Biochemist: The target is a bacterial ubiquitin Mut7-C domain-containing protein.

Target sequence: MALPKKSQRTQSMIVEIKISFPLRQYIPSSVRRLEGGKWDIPKGTKVLKMVEMLGLTEEKSKSLLLLVNGHHVDRERVLDDGDCLHVFPLISGG

Starting minibinder: PRLRLTEEDVRDHRLGFKYYIRQGPSYAKAYFREIVRENPEFLEVILSMDGREGRELRRLLRELA

Every structure and binding effect we discuss is a computational prediction, not a measurement.

Trial 1 changes Y to P at position 27, in the binder's second helix. Does binding survive intact?

Structural biologist: The starting design has no reliable placement on the target, so Y27's contacts are unknown. Predicted binding weakens, and the parent stays. The variant can't be placed either; proline may disturb the helix.

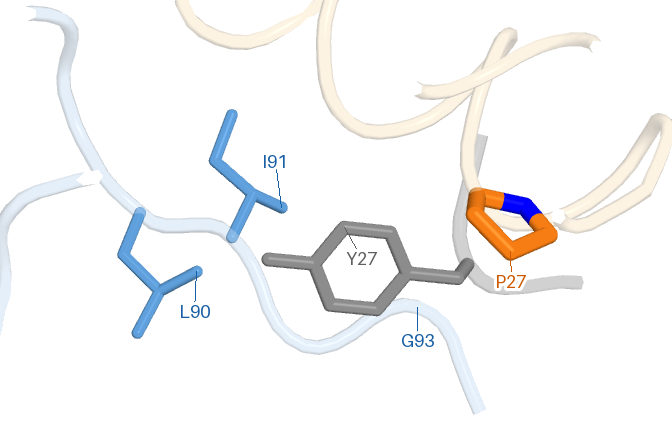
Y to P at position 27, with the old side chain gray, the new one orange, and target L90, I91 and G93 blue. Only one of the repeated predictions is pictured each time, with dashes for its possible hydrogen bonds; the text follows the consensus of the predictions, so the two can differ.

Biochemist: Trial 2 pairs Y to F at position 20, in the first helix, with Y to L at 27. Which binds more strongly, variant or parent?

Structural biologist: The parent is predicted to, so it stays. Neither docks convincingly, leaving no contacts to explain the difference.

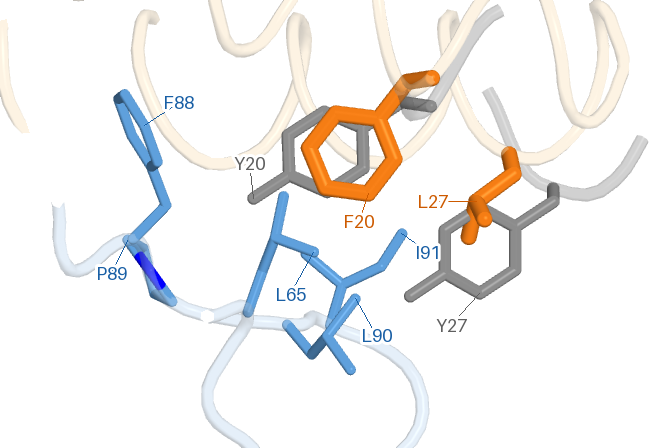
Y to F at position 20 and Y to L at 27, with target L65, P89 and I91.

Biochemist: Trial 3 changes H to E at position 13, in the first helix. Is that an improvement or a liability?

Structural biologist: H13 has no assignable contacts. The edit greatly improves predicted binding and is carried forward. A defined complex appears, with binder E13 lying against target S20 and hydrogen-bonding to it and to the backbone of target F21. A carboxylate can accept hydrogen bonds from both a hydroxyl and a backbone amide, which probably anchors the helix.

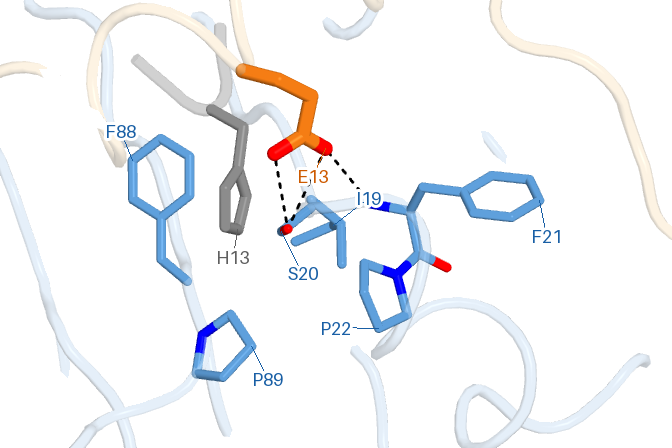
H to E at position 13, with target S20, F21 and P22.

Biochemist: Trial 4 makes K to L at position 18 and N to A at 39. Does binding hold up?

Structural biologist: Binder K18, in the first helix, has no lasting contact, while loop residue N39 touches target P22. Predicted binding holds about level, and the parent stays. L18 remains free, and A39 meets target F21. Other binder residues gain packing on target F21 but lose some on P22 and P89, perhaps an even trade.

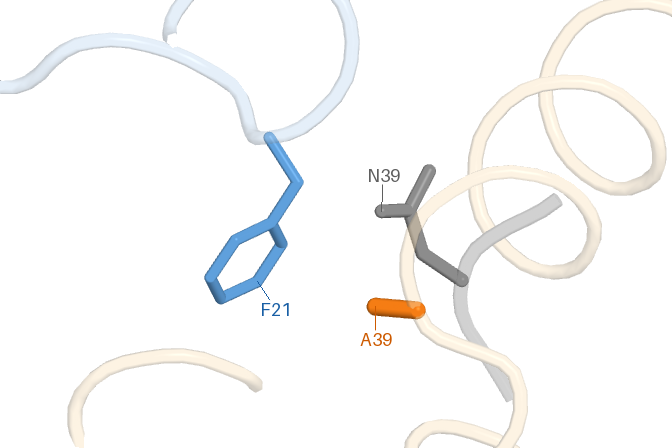
N to A at position 39, with target F21 and the old binder overlaid on the new pose.

Biochemist: How does trial 5, L to W at position 5 with Y to D at 27, rank against the parent?

Structural biologist: Binder L5, in a loop, rests on target F21, and Y27 on target G93. The designs look equivalent in the predictions, so the parent stays. W5 still meets F21, and D27 hydrogen-bonds to the G93 backbone, so each may stand in for the residue it replaces.

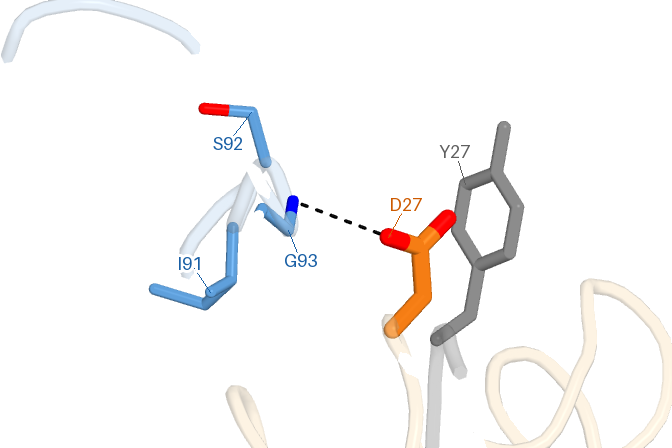
Y to D at position 27, with target I91, S92 and G93.

Biochemist: Trial 6 combines E to Y at position 13, S to N at 26 and I to R at 35. Do they help or hurt?

Structural biologist: E13 bonds to target S20 and F21. In the second helix, S26 has no stable partner and I35 touches target P89. The edits badly hurt predicted binding and are dropped. No reliable pose remains. I suspect the lost carboxylate, though the edits can't be separated.

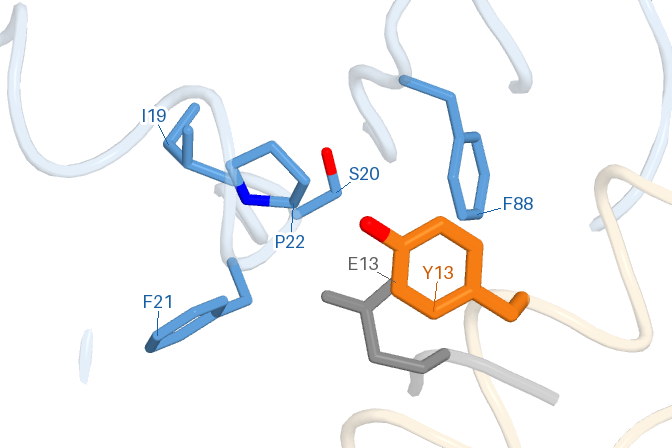
E to Y at position 13, with target S20, F21 and F88.

Biochemist: Does binding survive trial 7, with E to W at position 13, G to I at 16 and Y to I at 20?

Structural biologist: Alongside E13's bonds, binder G16 grazes target F88, and Y20 lies against target L65 and I91 while hydrogen-bonding to the P89 and I91 backbone. Modelled binding weakens sharply, and the parent stays. The placement becomes uncertain, possibly through lost hydrogen bonds, crowding at position 16, or both.

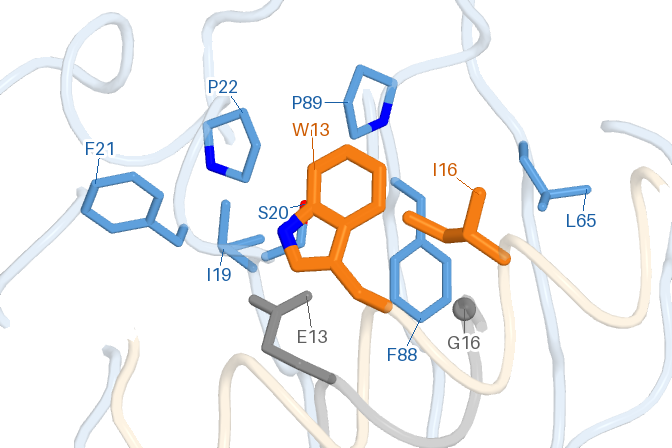
E to W at position 13 and G to I at 16, with target S20, F21 and F88.

Biochemist: Trial 8 changes Y to F at position 31, in the second helix. Which design binds more strongly?

Structural biologist: Y31 sits against target I91. The variant is predicted to be stronger and becomes the parent. F31 keeps that contact, binder E34 trades packing on I91 for hydrogen bonds to target S92, and Y20 loses its bond to I91. A ring without the hydroxyl may better suit this nonpolar patch.

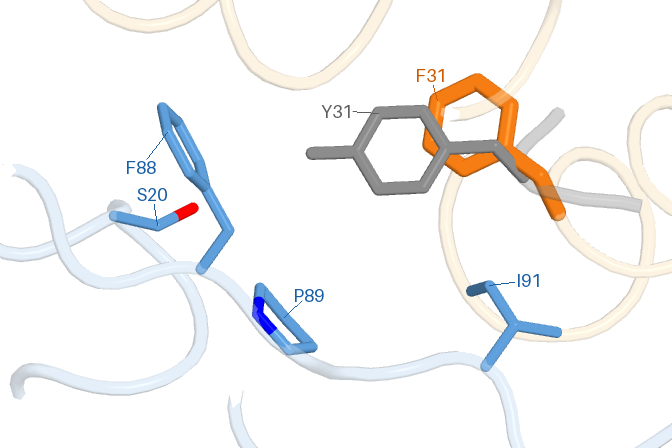
Y to F at position 31, with target F88, P89 and I91.

Biochemist: Trial 9 makes L to M at position 5 and E to D at 38. Are they an improvement or a liability?

Structural biologist: L5 touches target F21, while E38, in the second helix, has no consistent contact. Computed binding improves, and both edits are kept. M5 stays on F21, and D38 remains unengaged. Binder F31 gains target P89, E34 regains I91, and Y20 loses its I91 packing. Binder E8 also no longer sits near target E16, which may ease charge repulsion. Neither edit can take sole credit.

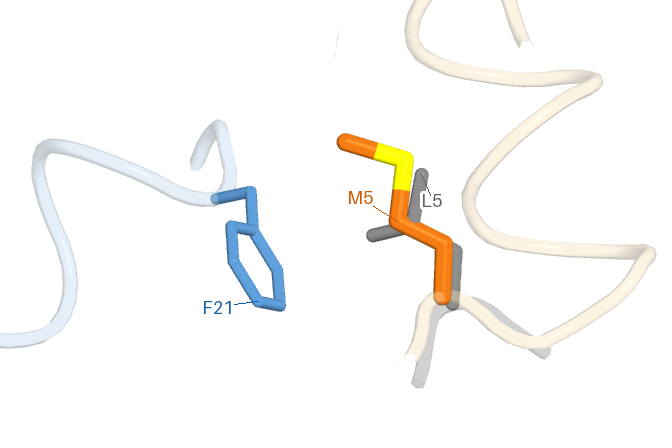
L to M at position 5, with target F21.

Biochemist: Does binding withstand trial 10, F to Y at position 31 plus E to D at 34?

Structural biologist: F31 covers target P89 and I91, and E34 also reaches I91. Predicted binding falls steeply, so the parent stays. Y31 keeps both contacts, but D34 disengages, and binder Y27 and I35 lose interactions with I91. The restored hydroxyl probably costs something, given trial 8, and aspartate may be too short.

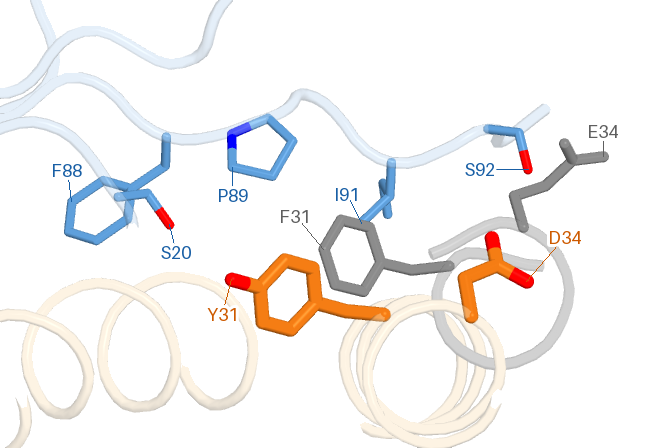
F to Y at position 31 and E to D at 34, with target P89, I91 and S92.

Biochemist: Rank trial 11, F to V at position 42 in the third helix, against the parent.

Structural biologist: F42 leans on target P22. The parent is expected to bind more strongly and stays. V42 still touches P22, so the contacts alone don't explain it; an aromatic ring may cover proline better.

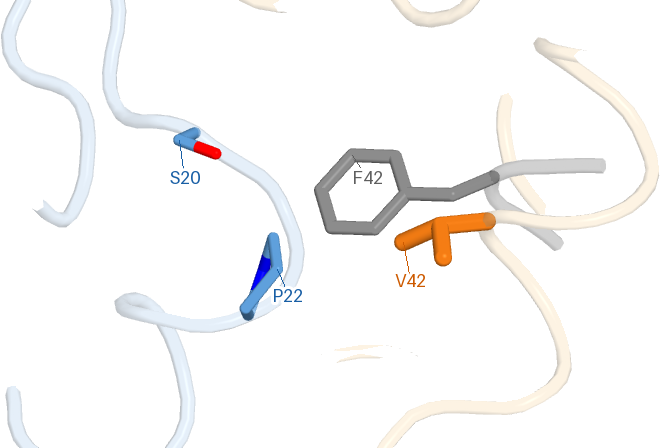
F to V at position 42, with target S20 and P22.

Biochemist: Trial 12 changes L to P at position 15. Does that help or hurt?

Structural biologist: L15 nestles against target H86 and F88. Proline is a major predicted liability and is dropped. The binder no longer settles into a clear position, probably because proline, lacking a backbone amide hydrogen, disrupts the helix carrying E13 and Y20.

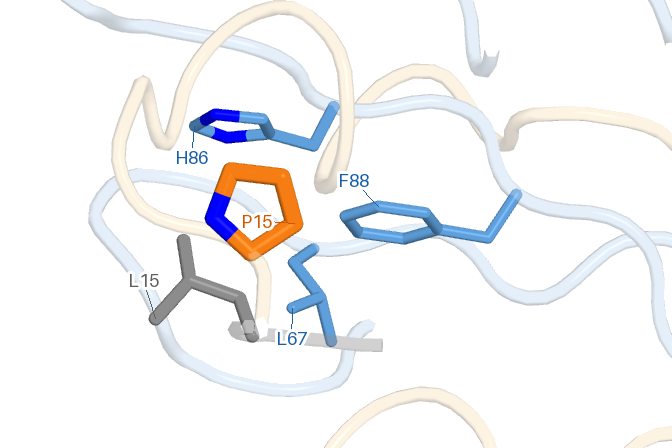
L to P at position 15, overlaid on the parent's pose, with target L67, H86 and F88.

Biochemist: Does binding survive trial 13, E to Q at position 8?

Structural biologist: E8, in the first helix, forms a salt bridge with target K18. Predicted binding weakens, and the parent stays. Q8 finds no lasting partner, and binder D12 loses target H86, although Y20 regains target I91. Glutamine is similar in size but neutral, suggesting that the charge matters.

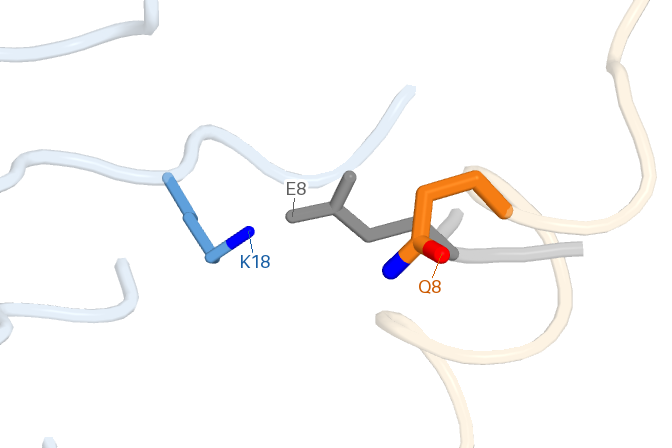
E to Q at position 8, with target K18.

Biochemist: Trial 14 changes E to I at position 13. Which is stronger, variant or parent?

Structural biologist: E13 hydrogen-bonds to target S20 and the F21 backbone. The parent is predicted to be far stronger and stays. The variant has no dependable pose. Isoleucine's side chain can't make those bonds, and this isolated edit supports glutamate's role as an anchor.

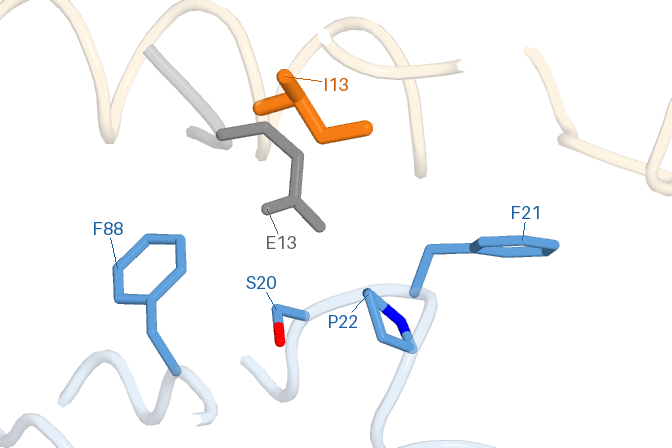
E to I at position 13, with target S20, F21 and P22.

Biochemist: Trial 15 combines L to Y at position 15, E to R at 34 and N to S at 39. Improvement or liability?

Structural biologist: L15 touches target H86 and F88, E34 target I91, and N39 target P22. The set is a large predicted liability and is discarded. Docking becomes uncertain, so contacts can't identify the cause. Extra bulk at 15 and reversed charge at 34 are both plausible.

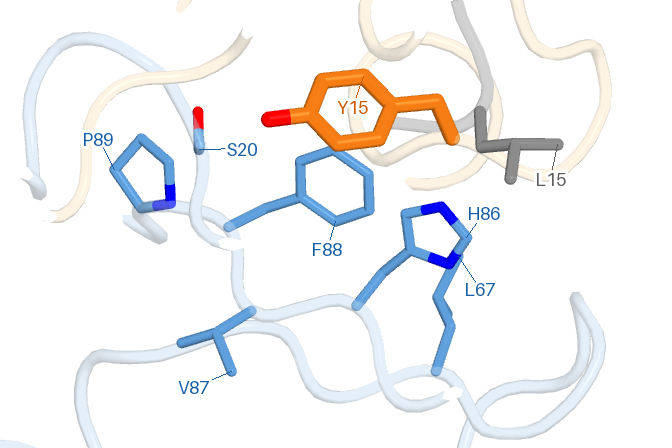
L to Y at position 15, overlaid on the parent's pose, with target L67, H86 and F88.

Biochemist: Does binding survive trial 16, with L to E at position 3, K to L at 18 and N to S at 39?

Structural biologist: Loop residues L3 and N39 touch target F21 and P22 respectively, and binder K18 is unengaged. Predicted binding survives and improves, so all three edits carry forward. E3 keeps F21 and adds salt bridges to target R24 and R33, L18 stays free, and S39 just brushes F21. The binder shifts, restoring Y20's hold on target I91 while L15 loses target F88. The salt bridges are the likeliest benefit, though no variant isolates them.

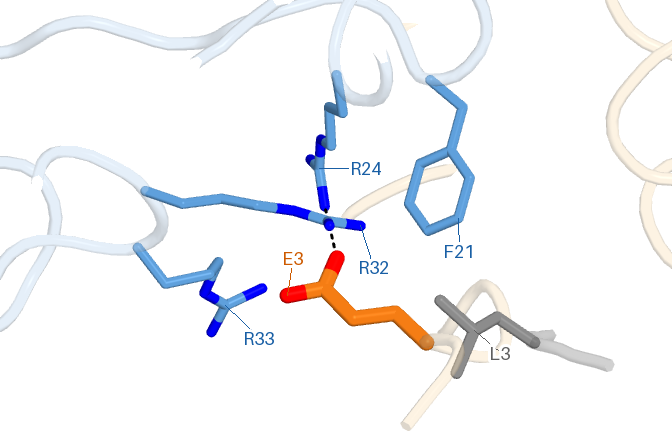
L to E at position 3, with target F21, R24, R32 and R33.

Biochemist: How does trial 17, R to Y at position 4, rank against the parent?

Structural biologist: R4, in a loop, only skims target F21. The parent binds far more strongly in the prediction and stays. Y4 makes equally little contact, but the binder moves: E3 loses its bridge to target R24, D9 its packing on target F21, and Y20 its bond to target I91. Despite new packing elsewhere, that rearrangement may explain the loss.

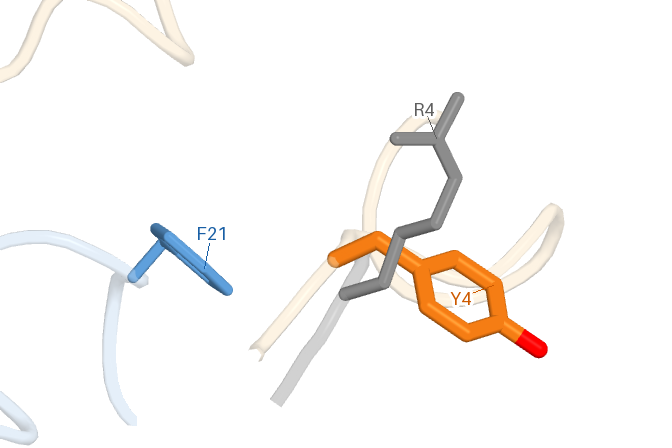
R to Y at position 4, with target F21.

Biochemist: Does trial 18, Y to D at position 20, improve binding or impair it?

Structural biologist: Y20 rests on target L65 and I91 and hydrogen-bonds to the P89 and I91 backbone. Predicted binding is severely impaired, and the parent stays. No trustworthy pose remains. Aspartate is probably too short for those bonds and puts a charge beside nonpolar side chains.

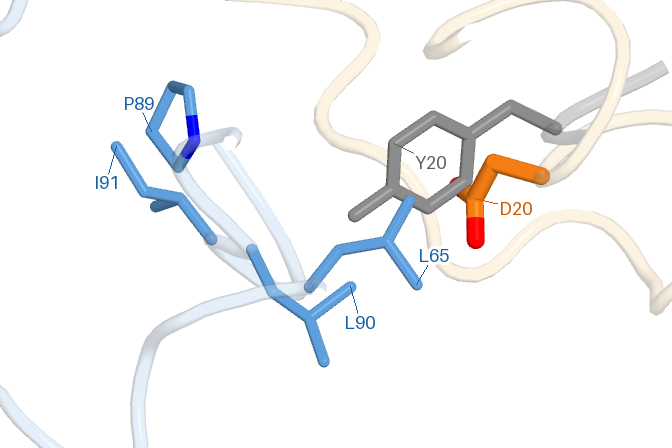
Y to D at position 20, with target L65, P89 and I91.

Biochemist: Which design is best overall?

Structural biologist: The one from trial 16, predicted to bind far better than the start, with a well-defined interface. Its edits give it E3, M5, E13, L18, F31, D38 and S39.

Final sequence: PRERMTEEDVRDERLGFLYYIRQGPSYAKAFFREIVRDSPEFLEVILSMDGREGRELRRLLRELA

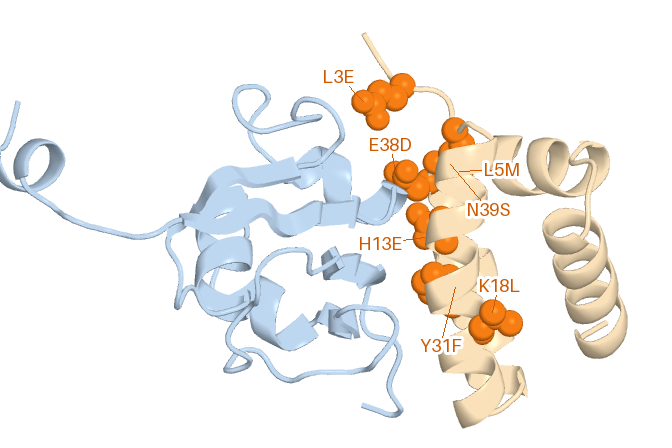
The whole final complex, with the target pale blue, the binder pale orange, and side chains that differ from the start as orange spheres.

Biochemist: What does this target want from a binder?

Structural biologist: Above all, the predictions favor glutamate at binder position 13, bonding to target S20 and the F21 backbone. They also favor acidic side chains facing the target's basic ones: binder E8 and D12 pair with target K18, E3 with target R24 and R33, and D9 with target R24.

For the target's nonpolar surface, they favor tyrosine at 20, which combines packing on target L65 and I91 with backbone hydrogen bonds, and phenylalanine at 31 against target F88 and I91. Leucine at 15 meets target H86, and a hydrophobic residue at 5 covers target F21. Arginine at 4, phenylalanine at 42 and, less certainly, glutamate at 34 also look worth keeping.

They argue against proline in the contacting helices, aromatic or nonpolar residues at 13, removing the charge at 8, and a short, charged side chain at 20.